# Minibinder mutations against a Planctomycetota amidoligase

The target was an amidoligase enzyme from Planctomycetota, possibly a single domain of the protein.

Target sequence: MHANDIAFGIEIETHMPGNDRTPIGGYHNGLPVAWLPAGCKAERDGSIRTPAGRKPCEFVSPVLRGREGLQSVETAVDAIKDRGARVNESCGLHYAVMTIMWSR

Starting binder sequence: DRDRDRDRDRDRDRDRLARRLRETFGPGPAALRIDVDLDESASEALPAPYRERYRQAVRDLRAAGASGDTERTIARLWALFRVIDAAR

In silico complex, binder last:
């Protein structure tokens, strides 16, 4: 058993500057984000309350693994913040953790 | 000592990530949920001295996830990784 057998994913609900040009997909139909770690996607989430001049954006990670997976979370969070993303009380960070080793 | 340096580096990485998440999302309001689909019986793949440590680490991670405490959840993920590495 290795730490990389521990798989998880994250979802980060934000609002972005209205003039940001990142392609944002529909609900459950995310689009790749070129400035995030490979496999990360952006999609709309209707639950996000969005101030005037901003737009809702949920970022969804691919399946992440082990310590490198946690490093990818840090990289993604930093990039999202640097891009001007912000959160309010309608936003959250969600995790799903699973072990894939049993999928024989 | 390389072992002490490696341990300090991993503790520092854990603390940095936890601090960064707190700085970005705040200490408490994020409804952070963790879906834990970890099979405690996977402990049977570990050497006997590590099986209960693995099971306890999984329970602690589930509890942290259920509480919505991001910092604790990250700490418990790292603790689970340490048990796995120690057992190798």
């Amino acid at each position: 058993m290795h730490a990389n057998d521990i798989a998880f994913g994250i979802e980060i609900e934000t609002h972005m500057p209205g003039n940001d040009r990142t392609p944002i997909g529909g609900y459950h139909n995310g689009l790749p984000v070129a400035w995030l770690p490979a496999g990360c996607k952006a999609e709309r989430d209707g639950s996000i309350r969005t101030p005037a001049g901003r737009k809702p954006c949920e970022f969804v990670s691919p399946v992440l693994r082990g310590r490198e997976g946690l490093q990818s979370v840090e990289t993604a969070v930093d990039a999202i913040k640097d891009r001007g993303a912000r959160v309010n009380e309608s936003c959250g960070l969600h995790y799903a953790v699973m072990t894939i080793m049993w999928s024989r | 000592d390389r072992d002490r340096d490696r341990d300090r580096d991993r503790d520092r990485d854990r603390d940095r990530l936890a601090r960064r998440l707190r700085e970005t999302f705040g200490p408490g309001p994020a409804a952070l949920r963790i879906d834990v689909d970890l099979d405690e019986s996977a402990s049977e793949a570990l050497p006997a001295p590590y099986r209960e440590r693995y099971r306890q680490a999984v329970r602690d991670l589930r509890a942290a996830g259920a509480s919505g405490d991001t910092e604790r959840t990250i700490a418990r993920l790292w603790a689970l990784f340490r048990v796995i590495d120690a057992a190798r």

All structures, and all gains, losses and neutral effects described here, were computed rather than measured.

## Trial 1: Phe25Arg

Phe25, in binder helix 1, lay against target Ile12, Val77 and Val87. Its replacement with arginine ranked worse than the starting design, which remained the baseline.

The binder shifted on the target, and Arg25 met target His94 instead. The salt bridge from binder Arg16 to target Glu74 was also lost. A charged side chain probably suited the nonpolar patch less well than the phenyl ring had.

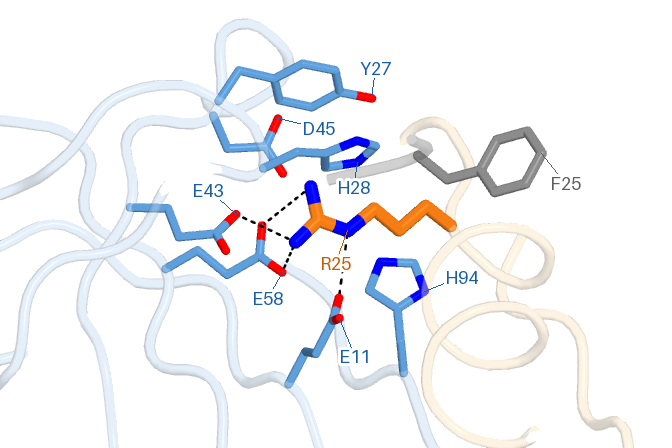
Phe25Arg near target residues including Glu11 and His94, with the old binder laid onto the new pose (old side chain gray, new side chain orange, target residues blue). Each close-up shows one of several predicted models, with close polar atoms joined by dashes; the text goes by what most predictions agree on, which may be fewer bonds.

## Trial 2: Trp78Tyr

In binder helix 4, Trp78 contacted target Arg67 and Leu70. Tyrosine at this position ranked far better, and the mutant became the baseline.

Tyr78 kept the contact with Leu70 but not with Arg67, while binder Arg33 gained one with target Tyr95. The smaller ring may have let helix 4 settle more comfortably against the target, although these local changes do not readily explain so large a gain.

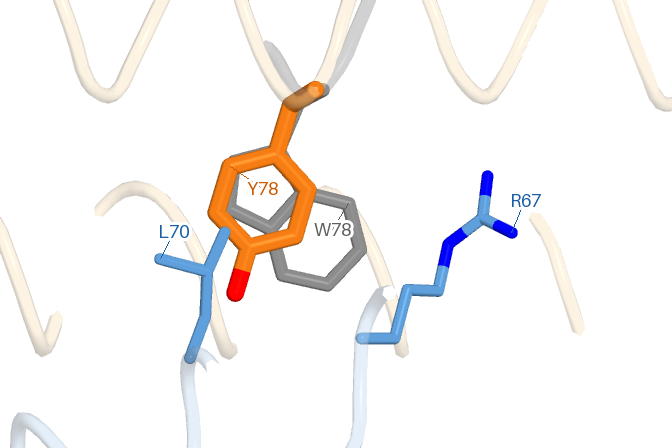
Trp78Tyr beside target Arg67 and Leu70.

## Trial 3: Leu21Phe

Leu21 of binder helix 1 made only glancing contact with target Val77. The mutation to phenylalanine was predicted to be strongly deleterious and was not kept.

Phe21 packed against both Val73 and Val77 of the target, and binder Asp35 gained a backbone hydrogen bond with target Val97. The added contacts thus brought no benefit. One possibility is that the rigid ring was too bulky for the space beside helix 1 and disturbed the neighboring packing.

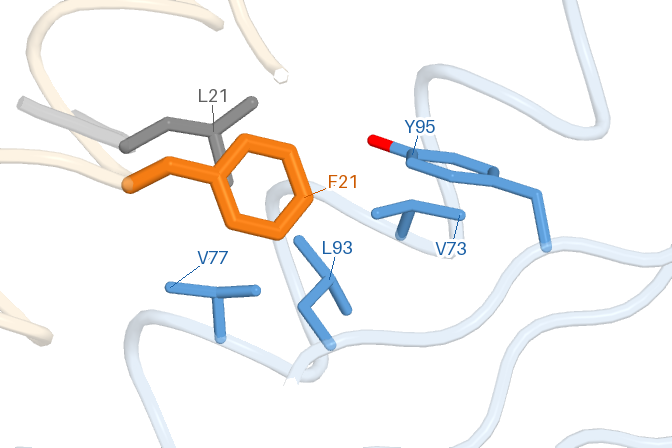
Leu21Phe with target Val73, Val77, Leu93 and Tyr95.

## Trial 4: Ile34Glu

Ile34, on the binder's strand, rested on Phe8 and Ile10 of a target strand. The glutamate mutant ranked far worse, leaving the baseline unchanged.

No reliable binding pose was obtained, so new contacts could not be assigned. Burying a carboxylate between nonpolar side chains is costly, and this probably undermined the pairing of the strands.

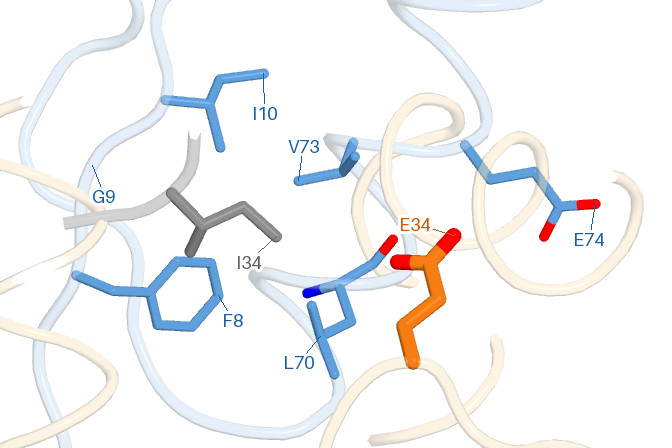
Ile34Glu laid onto the earlier design's pose, near target residues including Phe8, Gly9 and Ile10.

## Trial 5: Leu21Lys

Binder Leu21, with its light contact to target Val77, was next changed to lysine. This mutation was expected to reduce affinity sharply and was discarded.

The model could not place the binder with confidence. Together with the phenylalanine result, this suggested that position 21 needed a nonpolar side chain of moderate size. Leucine may have mattered more for supporting the binder's own packing than its slight target contact implied.

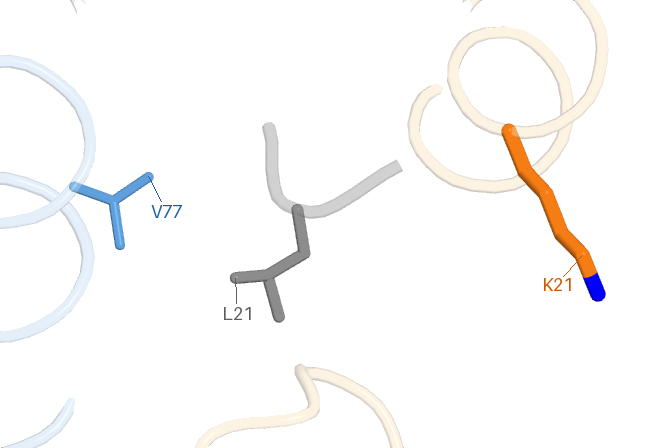
Leu21Lys laid onto the earlier design's pose, beside target Val77.

## Trial 6: Arg88His

The binder's C-terminal residue, Arg88, lay against target His2 and hydrogen-bonded to it. Histidine ranked worse here, so arginine was retained.

His88 still touched His2, but its hydrogen bond went to the backbone of target Met1. The longer, more flexible arginine may have been better able to reach a favorable geometry at the target's N-terminus.

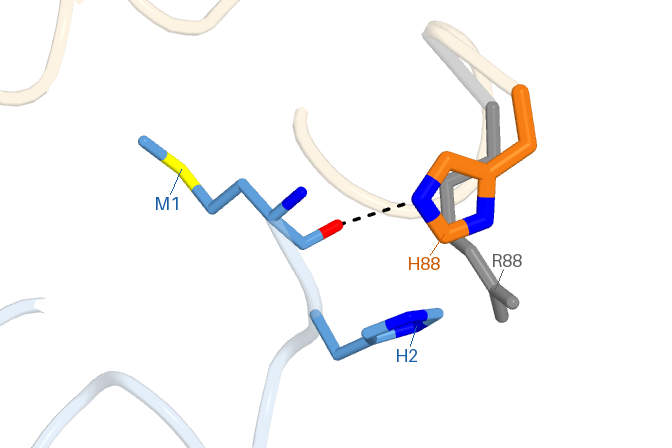
Arg88His with target Met1 and His2.

## Trial 7: Tyr78Gln

Tyr78 in binder helix 4, which contacted target Leu70, was replaced with glutamine. The change was predicted to be deleterious, and tyrosine stayed in the baseline.

Gln78 also reached Leu70, but binder Arg16 no longer packed against target Glu74. A flexible amide probably covered the leucine less effectively than a ring. Since tyrosine outranked both tryptophan and glutamine, the site appeared to prefer an aromatic group of intermediate size.

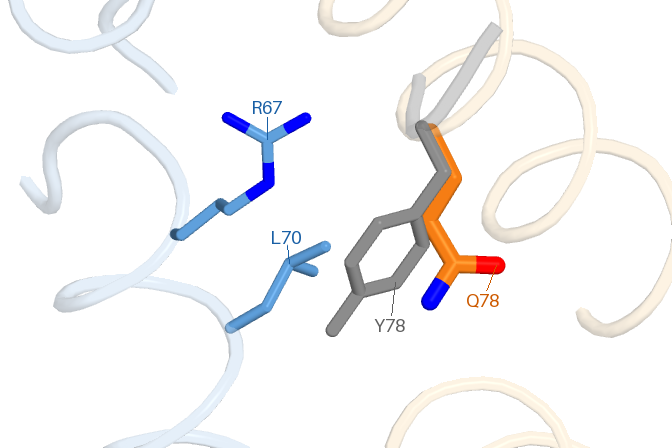
Tyr78Gln beside target Arg67 and Leu70.

## Trial 8: Phe81Leu

Phe81 of binder helix 4 sat among target Ala3, Ile6, Gly66, Arg67 and Leu70. With leucine in its place the design ranked worse, and the mutation was dropped.

Leu81 preserved the other contacts but fell short of Leu70, and the hydrogen bond between binder Arg88 and target His2 disappeared. Nonpolar character alone seemed insufficient, as the pocket probably needed the length and breadth of the ring.

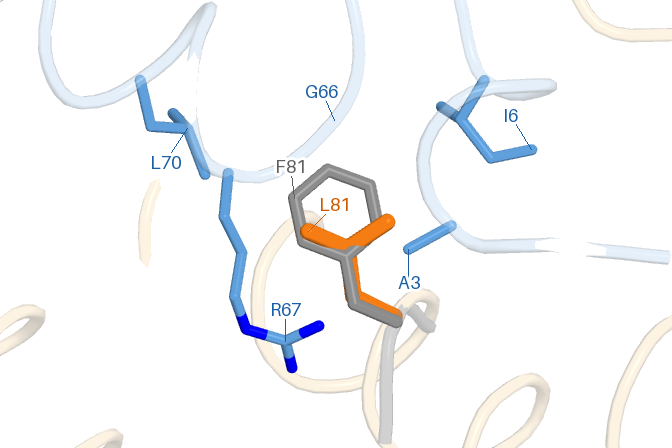
Phe81Leu among target Ala3, Ile6, Gly66, Arg67 and Leu70.

## Trial 9: Asp37Glu

Asp37, in the loop following the binder's strand, formed a backbone hydrogen bond with target Ala7 and packed against target Ala7, Ile100 and Met101. Lengthening it to glutamate was predicted to be neutral, and the baseline was left as it was.

Glu37 lost the packing contacts but kept the hydrogen bond. The main chain therefore seemed to provide the useful interaction here, at least when the negative charge was conserved.

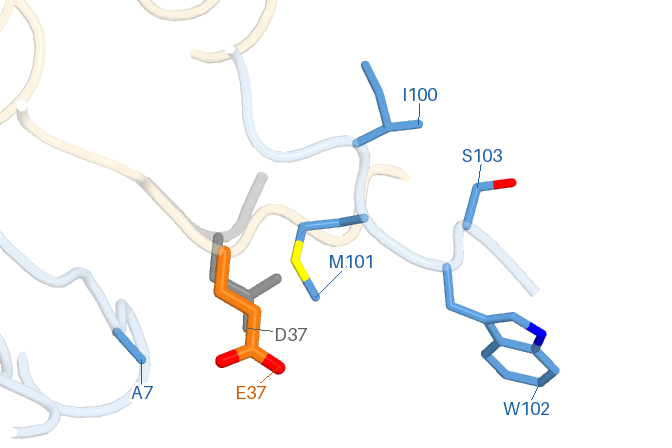
Asp37Glu near target Ala7 and Ile100 through Ser103.

## Trial 10: Gly28Asn

Gly28, in the loop between binder helix 1 and the strand, had no consistent contact with the target. Asparagine was expected to enhance affinity, and it was carried forward alongside Tyr78 in the new baseline.

Asn28 hydrogen-bonded to the backbone of target Asn88 and Cys91. Its short amide probably anchored the binder loop to exposed peptide groups in the target loop. Asparagine also tolerates some backbone conformations typical of glycine, which may have eased the substitution.

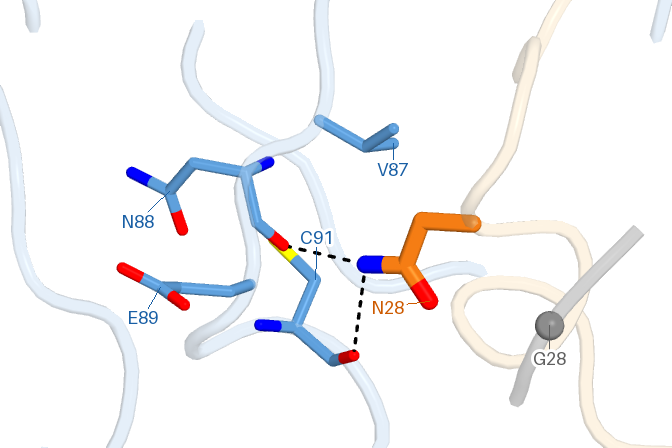
Gly28Asn with target Val87, Asn88, Glu89 and Cys91, the old binder laid onto the new pose.

## Trial 11: Val36Met

Val36 on the binder's strand packed against target Phe8. The methionine mutant ranked about the same as the baseline and was not adopted.

Met36 brushed target Ala7, Phe8 and Trp102, while packing was lost between binder Ile34 and target Ile10 and between binder Asp37 and target Ala7. The longer side chain was apparently tolerated, with its wider but looser contacts perhaps offsetting those losses.

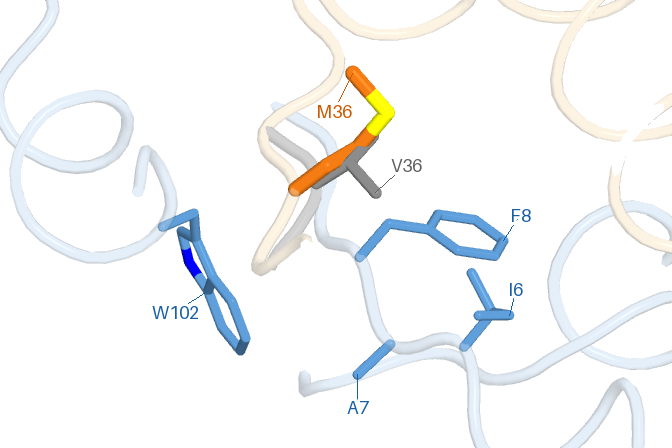
Val36Met near target Ile6, Ala7, Phe8 and Trp102.

## Trial 12: Ala42Ile

Ala42 in binder helix 2 only grazed target Met1. Enlarging it to isoleucine gave a design that ranked worse, so alanine was kept.

Ile42 packed more fully on Met1, and a salt bridge appeared between binder Glu23 and target Lys81. These gains did not explain the outcome. A beta-branched residue is less favorable in a helix than alanine, which may have outweighed any extra contact with a probably mobile chain end.

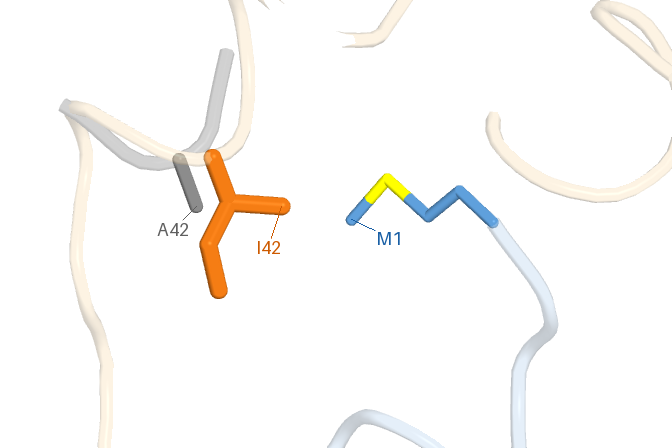
Ala42Ile beside target Met1.

## Trial 13: Arg33Leu

Arg33 on the binder's strand engaged target Glu11 through backbone hydrogen bonding, packing and a salt bridge, and it also lay against target Tyr95. Leucine was predicted to be strongly deleterious and was not carried forward.

The binder moved to a different pose, in which Leu33 merely skimmed target Leu93, His94 and Tyr95. Binder Asn28 lost its hydrogen bonds to the target loop, and binder Ala31 lost its backbone bond to target Glu13. The charge pairing with Glu11 had probably helped to hold the strand, and the loop before it, in position.

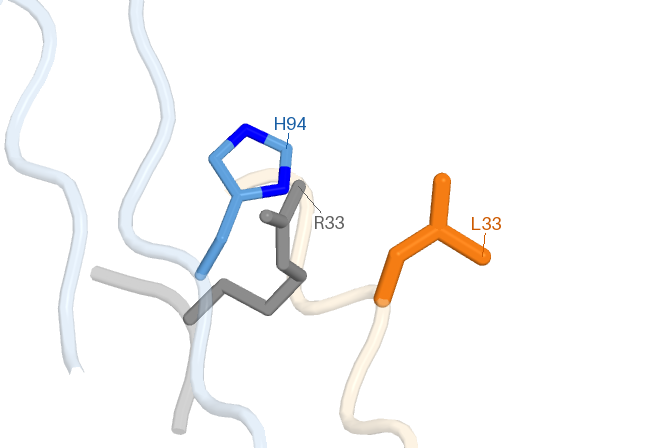
Arg33Leu near target His94, with the old binder laid onto the new pose.

## Trial 14: Asp35Phe

Asp35, also on the binder's strand, made a backbone hydrogen bond with target Gly9, touched target Trp102 and lay close to the like charge of target Glu11. Substituting phenylalanine was expected to reduce affinity, and the baseline stood.

Phe35 kept the bond to Gly9 and packed on Glu11 instead of Trp102. Binder Arg33 gained salt bridges with target Glu13 and Glu58. Any relief of charge repulsion may have been outweighed by placing a bulky ring against an acidic residue, though the contacts gave no clear cause.

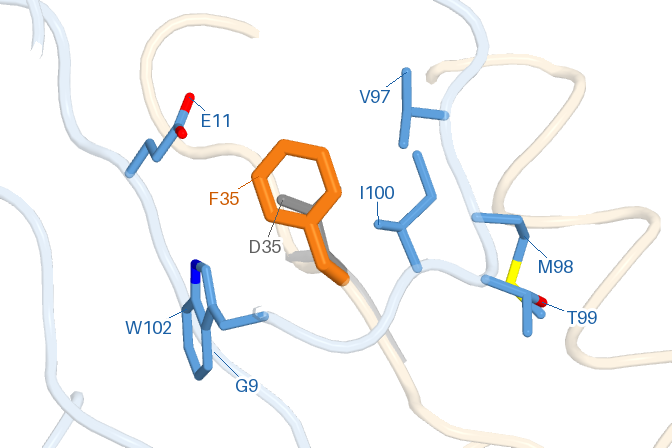
Asp35Phe with target Gly9, Glu11, Val97 through Ile100, and Trp102.

## Trial 15: Arg82Val

Arg82 in binder helix 4 was in marginal contact with target Arg67. Valine ranked worse, and the baseline kept its arginine.

Val82 touched Arg67 just as lightly, and packing appeared between binder Arg20 and target Asp78 and between binder Leu77 and target Phe8. The interface offered no evident reason for the decline. Valine's low helix propensity may have made helix 4 less stable.

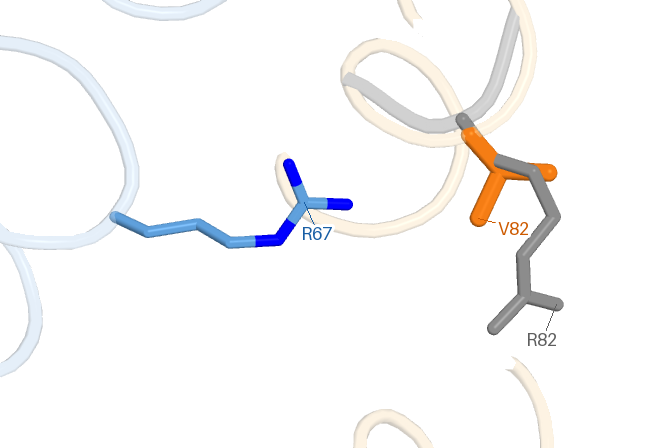
Arg82Val beside target Arg67.

## Trial 16: Arg16Thr

Arg16 of binder helix 1 lay along target Glu74 and formed a salt bridge with it. The threonine mutation was predicted to be deleterious and was set aside.

Thr16 scarcely reached Glu74 and could not replace the ion pair. Binder Arg20 gained packing with target Asp78, as did binder Leu77 with target Phe8, without making up the difference. This acidic face of the target helix appeared to favor a long, positively charged partner.

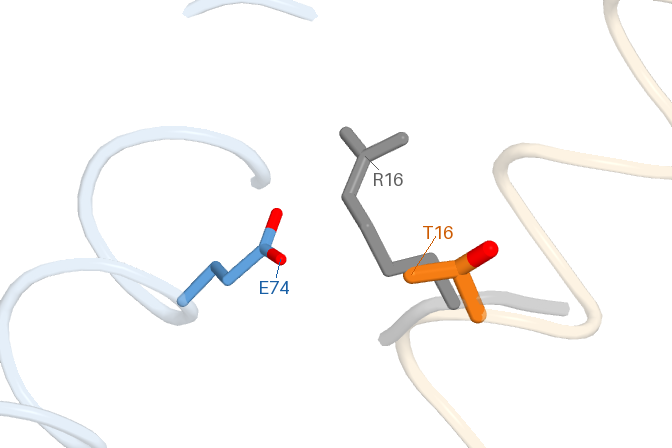
Arg16Thr beside target Glu74.

## Final design: Gly28Asn/Trp78Tyr

The best design carried Gly28Asn/Trp78Tyr. It ranked far better than the starting binder, and its interface was predicted with confidence.

Final binder sequence: DRDRDRDRDRDRDRDRLARRLRETFGPNPAALRIDVDLDESASEALPAPYRERYRQAVRDLRAAGASGDTERTIARLYALFRVIDAAR

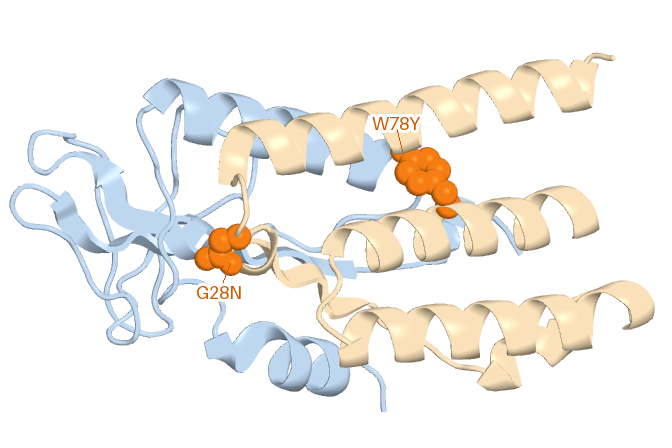
The final complex, with the target in pale blue, the binder in pale orange and the side chains from Gly28Asn/Trp78Tyr as orange spheres.

## What the predictions favored for this target

The predictions favored a binder strand paired with the target's backbone from Ala7 to Glu13. This strand called for arginine at binder position 33, opposite target Glu11, and a nonpolar residue at position 34, against target Phe8 and Ile10. Binder positions 36 and 37 tolerated methionine and glutamate, respectively. In the preceding loop, Asn28 supplied a short polar side chain for the backbone of target Asn88 and Cys91.

On binder helix 1, the models preferred leucine at position 21 and phenylalanine at position 25 for the nonpolar surface around target Val77, with Arg16 facing target Glu74. On helix 4 they preferred tyrosine at position 78, against target Leu70, and phenylalanine at position 81, spanning the pocket from target Ala3 and Ile6 to Leu70. Binder Arg88 was the better partner tested for target His2. Salt bridges from binder Arg20 to target Glu74 and Asp78, and from binder Asp85 to target Arg67, were present but were not probed by mutation.

The predictions disfavored charges at binder positions 21, 25 and 34, oversized rings at 21, 35 and 78, and removal of the arginines paired with target glutamates. Beta-branched replacements at helical positions 16, 42 and 82 also ranked worse. Additional contact alone was a poor guide, since larger nonpolar side chains at positions 21 and 42 touched more of the target yet were expected to reduce affinity.